# Side-chain swaps in a nanobody modelled against a bacterial SCP2 domain

The starting design was a 116-residue nanobody, modelled with its CDR2 laid across a largely helical face of a bacterial SCP2 domain-containing protein. The structures here were all computed, and every verdict on binding is a prediction drawn from them rather than a measurement.

Target sequence: MASITHDLIEIAYKRFVEELPALEKLRLVARLELRGRGDVQVFRVSAPGPEISKGEPEDSRIEISVPRADFNDLADADLEHWHAAFEHGVVRVGGDPGVIRLLGGVIAKHEARTKLKKGR

Starting nanobody: EVQLVESGGGLVQAGGSLRLSCAASGSDFSSSPVGWYRQAPGKQRVVVASIFTSGRIYYSNSVKGRFTISRDNAKNTVYLQMNSLKPEDTAVYYCWLRDKRRRSYWGQGTQVTVSS

The predicted pose of the binder on its target:
């Protein structure tokens, strides 16, 4: 039985991979932390797949922390909203510095490709 | 069944202001993410501003500090206050709403033209 949270994680993953196919080739394991009122839910999310399991992963290279209400809002939002959420401090990213830099590069290339520019 | 009707577009000189309105019907407005997108000629439709169910507000970098999104749940209406308008803001502006099933709905659009 898939939970609502499992469904939303799967939706978000598929949106990211659809827009940024290179991410699936990185074979990343992420620790996803959803912050609620007085509690935290932690998930292991791995590419490709995704494979999703509840609990603390020991093999994650990247950590993503988001308030649950904002995650529910963002799960099927376009990547521009995810990027804005990161810039606003709503989505926090940590872990291996090399992996974070790689993710930042992939997102920056996507934003440059889709940005609001006159004529170009 | 969801219907979105934009108004408030028009021609304005650079540096001027406009206020867009979007009346929504056929939805549970207060529970729905809402926003504004725009499409310049020959370009993809892109987000300008949005309000999500959490109350979180997002702006694109190109309009942050100049545009303000707001909503009035009693009137089922979302607004976009556009100040310090630039020719680059010229586009068709579309109201956006996402329902409980996460389906997106769009208005017919309202033209905003900013002359130098």
């Amino acid at each position: 039985m898939a939970s609502i949270t499992h469904d939303l994680i799967e939706i978000a993953y598929k949106r990211f991979v659809e827009e940024l196919p290179a991410l699936e080739k990185l074979r990343l394991v992420a620790r996803l932390e959803l912050r609620g009122r007085g509690d935290v839910q932690v998930f292991r999310v791995s590419a490709p797949g995704p494979e999703i399991s509840k609990g603390e992963p020991e093999d994650s290279r990247i950590e993503i922390s988001v308030p649950r209400a904002d995650f529910n809002d963002l799960a099927d939002a376009d990547l521009e909203h995810w990027h804005a959420a990161f810039e606003h401090g709503v989505v926090r990213v940590g872990g291996d510095p090399g992996v974070i830099r790689l993710l930042g590069g992939v997102i920056a290339k996507h934003e440059a490709r889709t940005k609001l520019k006159k004529g170009r | 069944e969801v219907q979105l009707v934009e108004s408030g577009g028009g021609l304005v000189q650079a540096g001027g202001s406009l206020r867009l309105s979007c009346a929504a019907s056929g939805s549970d407005f207060s529970s729905s993410p809402v926003g504004w997108y725009r499409q310049a000629p020959g370009k993809q439709r892109v987000v300008v501003a949005s309000i999500f169910t959490s109350g979180r507000i997002y702006y694109s970098n190109s309009v942050k500090g100049r545009f303000t999104i707001s909503r009035d749940n009693a009137k089922n209406t979302v607004y976009l206050q556009m100040n310090s308008l630039k020719p680059e803001d010229t586009a068709v502006y579309y109201c956006w709403l996402r329902d409980k099933r996460r389906r997106s709905y769009w208005g017919q659009g309202t033209q905003v033209t900013v002359s130098s």

Residues are numbered sequentially along each chain, not by an antibody scheme.

In the binder's CDR2, Ser50 hydrogen-bonded to the target's His81, and Phe52 lay against Asp73 and His81. The binder's Thr53 and Ser54 hydrogen-bonded to Asp73, its Arg56 formed a salt bridge with Asp70, and its Tyr58 covered a neighbouring helical patch. From CDR3, Arg98 and Arg102 paired with the target's loop residue Asp76. The framework joined in too, with Tyr37 hydrogen-bonding to the target's Asp78 and Val47 resting on Glu80 and His81.

A script chose the swaps, all in the binder. Each candidate was built from the incumbent, the best design so far, and compared with it.

## p.Ser54Tyr and p.Tyr58Met

Together, p.Ser54Tyr and p.Tyr58Met appeared to improve predicted binding to the target. In CDR2, Tyr54 gave up serine's hydrogen bonds to the target's Asp70 and Asp73 but kept the contact with Ala69. Met58 stayed on Ala84 and Ala85, left Leu74 and His81, and reached His88. Meanwhile, the binder's Phe52 picked up Leu74 and its Trp96 picked up His81.

A flexible methionine may have suited the small alanines while letting its neighbours settle, though this candidate alone could not divide the credit. It became the incumbent, carrying both swaps forward.

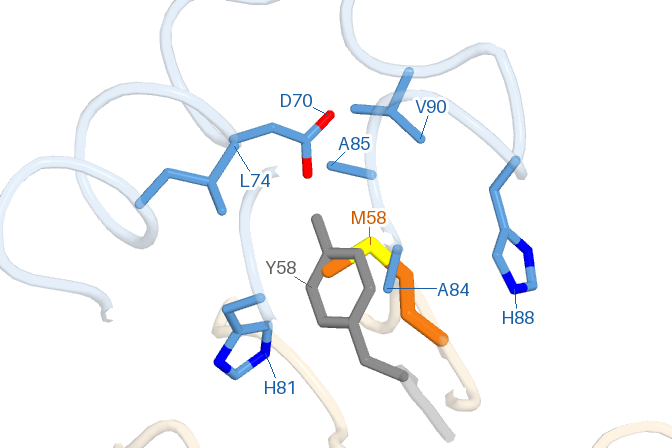
The p.Tyr58Met swap, with the old side chain in gray, the new one in orange and target residues, including Ala84, Ala85 and His88, in blue. Each close-up shows one of several predicted models, with close polar atoms joined by dashes; the text goes by what most predictions agree on, which may be fewer bonds.

## p.Met58Tyr

Carrying p.Met58Tyr, the binder formed a weaker predicted interaction than the incumbent did. The restored ring touched the target's Leu74 and His81 as well as Ala84, Ala85 and His88. However, the binder's Phe52 lost Leu74, and its Arg102 lost Leu8.

This reversal isolated position 58: with Tyr54 present, methionine was preferred. Tyrosine touched more of the target, but perhaps at its neighbours' expense.

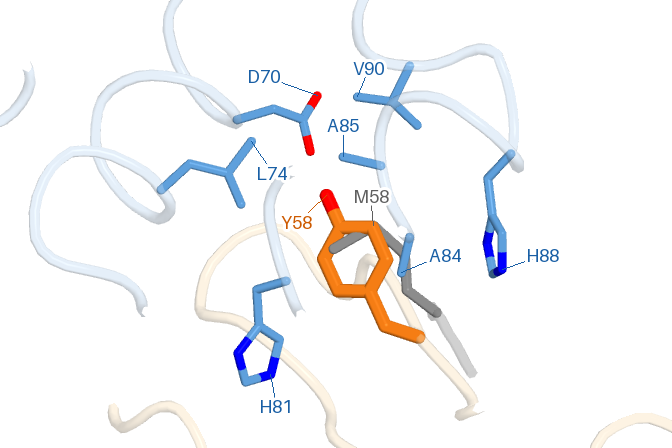
The p.Met58Tyr swap beside the target's Leu74, His81, Ala84, Ala85 and His88.

## p.Arg56Phe

With p.Arg56Phe, affinity was predicted to fall sharply. Arginine had paired with the target's Asp70 while leaning on Val90. Phenylalanine kept Val90 but turned toward Ala85 and His88, which the binder's Met58 abandoned for Glu80 and His81. The binder's Trp96 also lost His81. The ring probably cost the design twice, removing a salt bridge and displacing a neighbour.

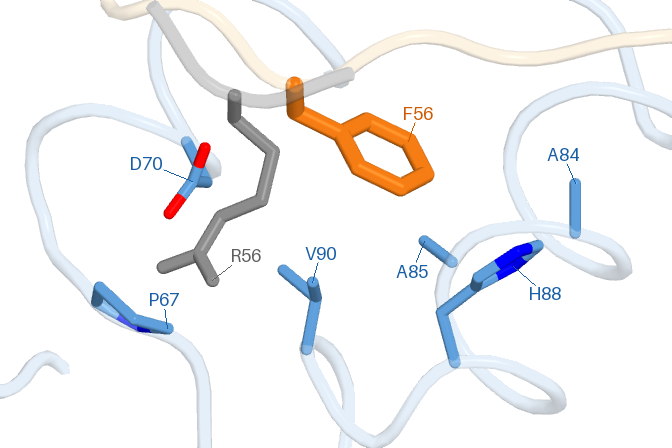
The p.Arg56Phe swap near the target's Asp70, Ala85, His88 and Val90.

## p.Arg98Pro

In the p.Arg98Pro variant, the modelled bond with the target was far weaker than in the incumbent. There, this CDR3 arginine formed salt bridges with the target's Asp73 and Asp76 and hydrogen-bonded to the Asp73 backbone. The variant could not be placed reliably on the target. Proline lacks the charge and reach for those contacts, and it may also have distorted the loop.

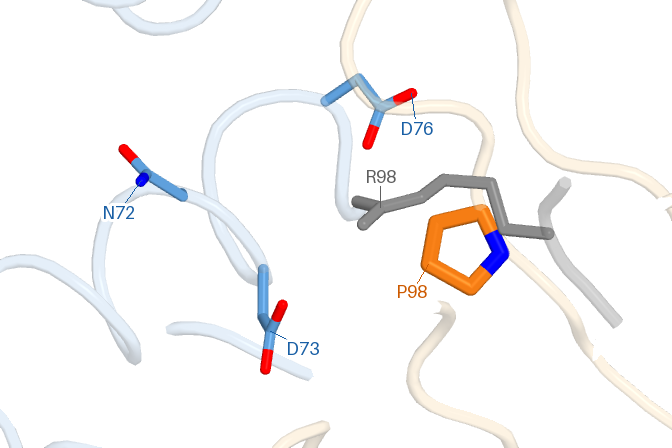
The p.Arg98Pro swap with the target's Asn72, Asp73 and Asp76.

## p.Tyr59Lys

It seemed that p.Tyr59Lys left predicted affinity lower. The backbone of Tyr59, in CDR2, had hydrogen-bonded to the target's His88, whereas Lys59 only grazed Ala84 and His88. The binder's Arg98 also lost its salt bridge to Asp73. Lysine has the same backbone groups, so the effect was probably indirect, with tyrosine helping to hold this stretch in position.

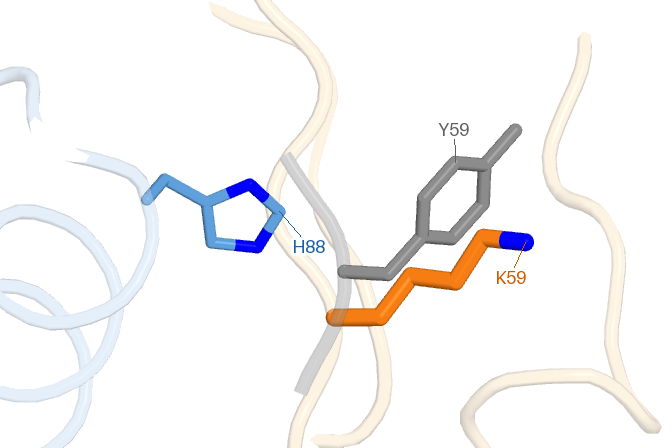
The p.Tyr59Lys swap next to the target's His88.

## p.Arg56Ser and p.Met58Phe

The pairing of p.Arg56Ser and p.Met58Phe appeared to impair predicted binding severely. Ser56 hydrogen-bonded to the target's Asp70, but the salt bridge and the Val90 contact were gone. Phe58 kept Ala84 and Ala85 and traded His88 for Val90, while the binder's Trp96 lost His81. Neither swap was tried alone, although the result fitted the earlier hints that position 56 wanted its charge and position 58 some flexibility.

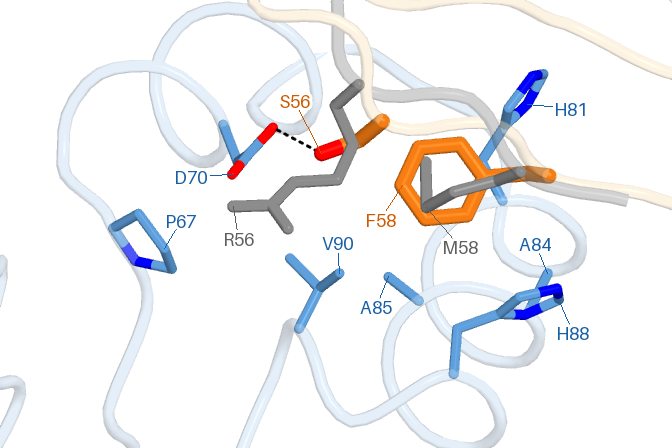
The p.Met58Phe and p.Arg56Ser swaps among the target's Asp70, Ala84, Ala85, His88 and Val90.

## p.Thr53Ile

Carrying p.Thr53Ile, the binder made a much weaker computed interaction than the incumbent, where Thr53 used both backbone and side chain to hydrogen-bond to the target's Asp73. Modelling gave the variant no dependable position. Isoleucine branches like threonine but is larger and has no hydroxyl, so it probably offered the carboxylate a greasy surface in place of a partner.

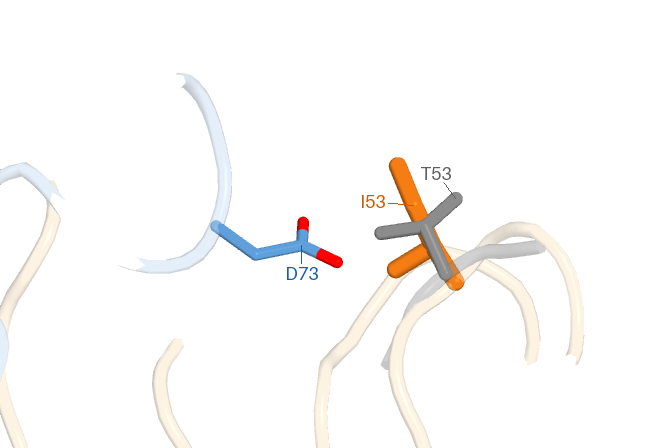
The p.Thr53Ile swap beside the target's Asp73.

## p.Pro33Glu

Once the binder carried p.Pro33Glu, its expected affinity dropped steeply. Pro33, in CDR1, had only brushed the target's Asp73, and the variant yielded no trustworthy complex. So slight a contact does not explain the loss. Glutamate may have been repelled by the acidic surface, or proline may have been shaping the loop.

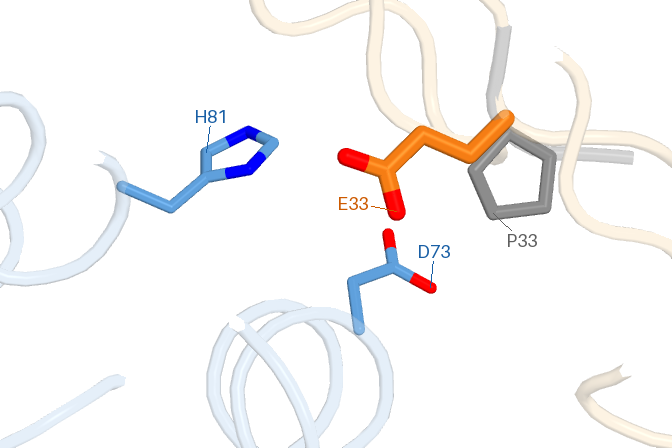
The p.Pro33Glu swap near the target's Asp73 and His81.

## p.Phe52Tyr

In the p.Phe52Tyr variant, predicted binding was far weaker than in the incumbent. Phe52 had nestled against the target's Asp73, Leu74 and His81, but with tyrosine the binder's placement became uncertain. The only addition was a hydroxyl, which suggested a snug site with little room or no partner for a polar tip.

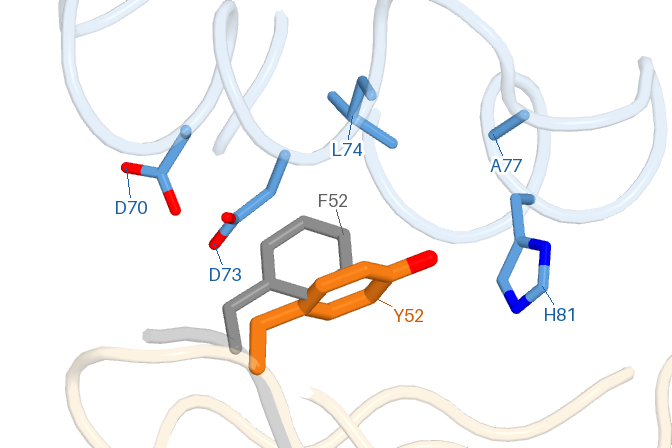
The p.Phe52Tyr swap among the target's Asp73, Leu74, Ala77 and His81.

## p.Thr53Leu and p.Met58Tyr

Combining p.Thr53Leu with p.Met58Tyr seemed to leave modelled affinity much lower. No credible arrangement emerged to replace Thr53's hydrogen bonds to the target's Asp73 or Met58's contacts with Ala84, Ala85 and His88. Tyr58 alone had done less harm and had still docked, so Leu53 probably added to the damage. Like isoleucine, it had no hydroxyl to offer.

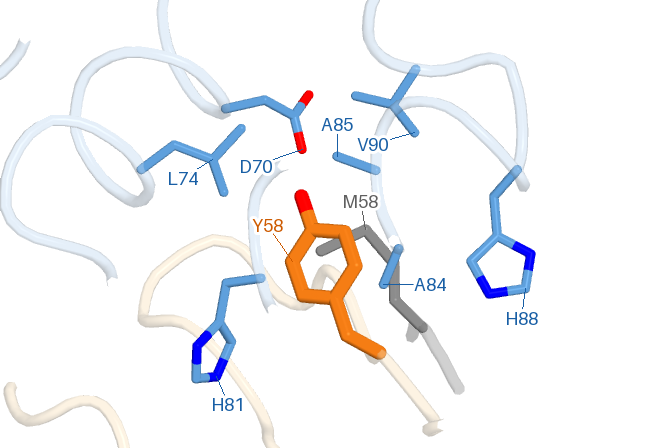
The p.Met58Tyr swap from this pair, with the target's Leu74, His81, Ala84, Ala85 and His88.

## p.Ser50Ile and p.Arg102Ser

Made together, p.Ser50Ile and p.Arg102Ser appeared to do great harm to predicted binding. Ser50 had hydrogen-bonded to the target's His81. Arg102 had touched Leu8, hydrogen-bonded to the Asn72 backbone and formed a salt bridge with Asp76. The variant had no convincing docked position. Isoleucine cannot supply serine's hydroxyl, nor serine the charge and length of arginine, so either swap or both could have been responsible.

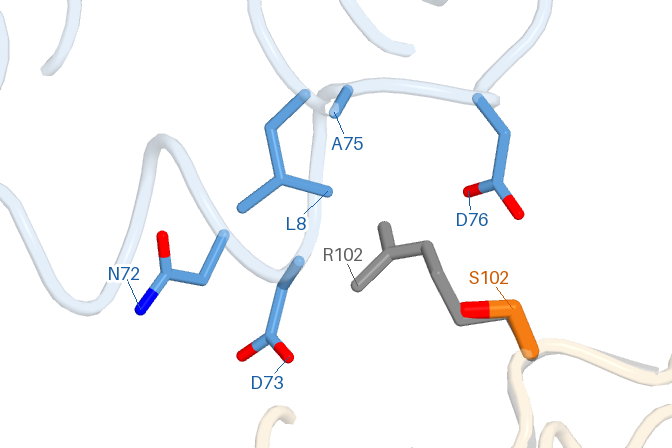
The p.Arg102Ser swap, laid onto the earlier design's pose, with the target's Leu8, Asn72 and Asp76.

## p.Arg98Ala

Carrying p.Arg98Ala, the binder was predicted to hold the target far more weakly than the incumbent did. Alanine could not reproduce arginine's links to the target's Asp73 and Asp76, and the complex was not modelled with any certainty. Since alanine is much gentler on a backbone than proline, the missing side chain looked like the shared problem.

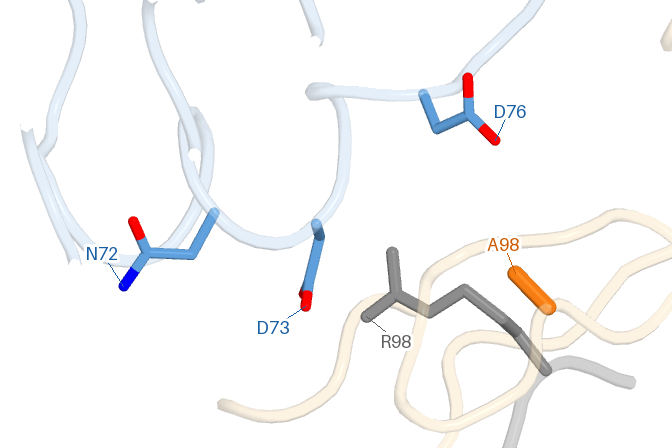
The p.Arg98Ala swap facing the target's Asn72, Asp73 and Asp76.

## p.Arg98Leu

With p.Arg98Leu, computed affinity fell a long way, and the binder again found no reliable seat. Leucine supplied some of arginine's bulk but could form neither salt bridges nor a side-chain hydrogen bond. Nonpolar volume was apparently not enough beside the target's Asp73 and Asp76.

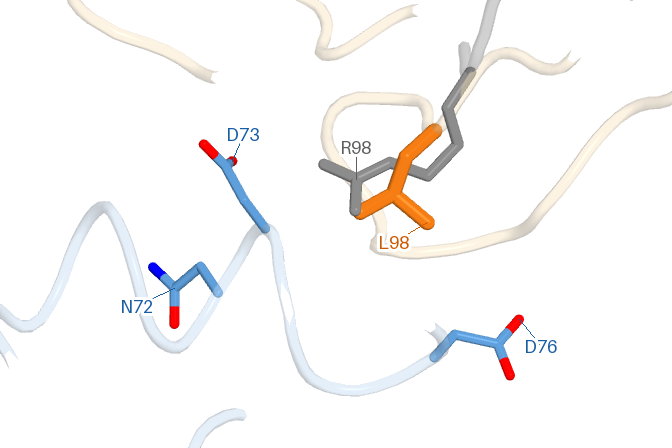
The p.Arg98Leu swap near the target's Asn72, Asp73 and Asp76.

## p.Arg98Lys

In the p.Arg98Lys variant, the predicted bond with the target was stronger than in the incumbent. Lysine kept the hydrogen bond to the target's Asp73 backbone and the salt bridge to Asp76, while giving up arginine's salt bridge and close packing with Asp73.

Set against proline, alanine and leucine, this suggested that a positive charge on a long side chain was what mattered. The contacts did not explain why lysine beat arginine. This candidate became the incumbent, adding Lys98 to Tyr54 and Met58.

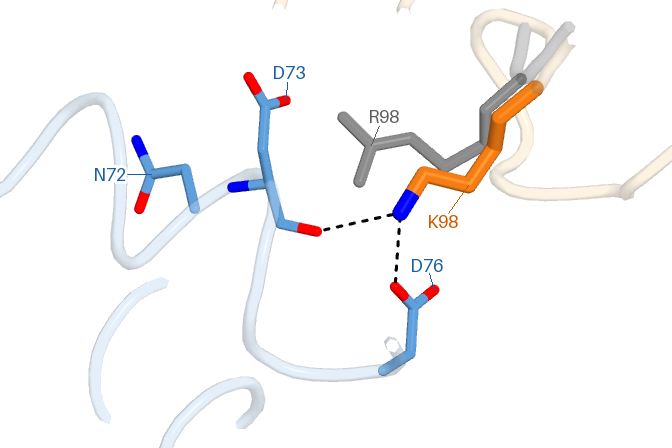
The p.Arg98Lys swap alongside the target's Asn72, Asp73 and Asp76.

## p.Phe52Ala

It seemed that p.Phe52Ala left predicted affinity far lower. Where the ring had met the target's Asp73, Leu74 and His81, alanine only skimmed Asp73, probably leaving a gap. Taken with the tyrosine result, this pointed to a site that needed filling, and that phenylalanine fitted closely.

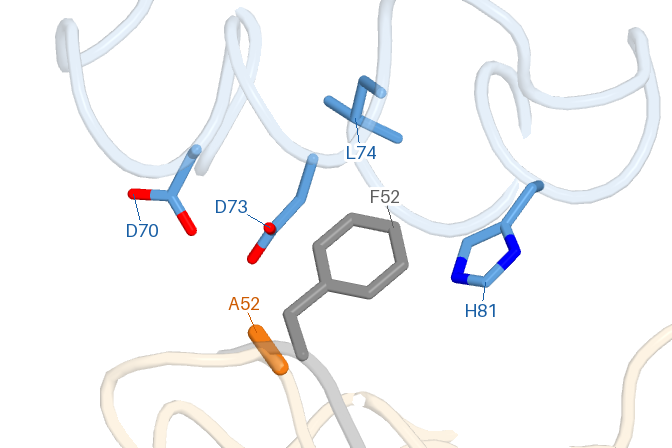
The p.Phe52Ala swap with the target's Asp73, Leu74 and His81.

## p.Tyr54Val and p.Arg56Ile

Jointly, p.Tyr54Val and p.Arg56Ile appeared to impair modelled binding heavily. Tyr54 had rested on the target's Ala69, and Arg56 had engaged Asp70 and Val90, but the variant could not be positioned with confidence. Every candidate lacking Arg56 had fared much worse, making the lost charge a likely contributor. The effect of Val54 could not be separated out.

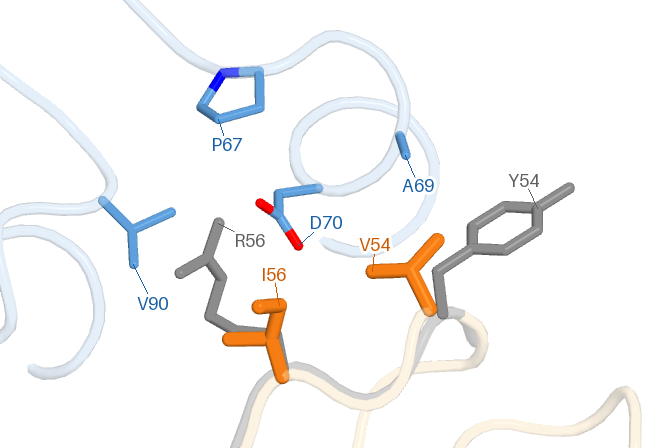
The p.Arg56Ile and p.Tyr54Val swaps, laid onto the earlier design's pose, near the target's Ala69, Asp70 and Val90.

## The resulting design

The best design carried p.Ser54Tyr, p.Tyr58Met and p.Arg98Lys. It was predicted to bind far better than the starting nanobody, and its interface was modelled with confidence.

Final nanobody: EVQLVESGGGLVQAGGSLRLSCAASGSDFSSSPVGWYRQAPGKQRVVVASIFTYGRIMYSNSVKGRFTISRDNAKNTVYLQMNSLKPEDTAVYYCWLKDKRRRSYWGQGTQVTVSS

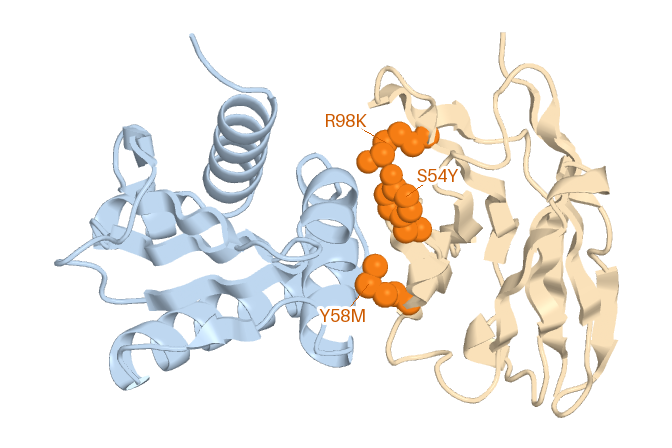
The whole final complex, with the target in pale blue, the binder in pale orange and the side chains that differ from the start as orange spheres.

## What this target wanted from a binder

The predictions favored long, positively charged side chains facing the target's aspartates: arginine at binder position 56 for Asp70, and lysine ahead of arginine at 98 for Asp76 and the Asp73 backbone. They also favored threonine at 53, with its hydroxyl on Asp73.

For packing, they favored phenylalanine at 52 against the target's Leu74 and His81, and flexible methionine at 58 over Ala84, Ala85 and His88. The binder's Pro33 and Tyr59 looked worth keeping despite their modest side-chain contacts. So did Ser50, Tyr54 and Arg102, though none of those was changed on its own.

The swaps to avoid, by these predictions, were uncharged residues at 56 or 98, larger nonpolar ones at 53, glutamate at 33, an aromatic ring at 58, and either shrinking Phe52 or giving it a hydroxyl.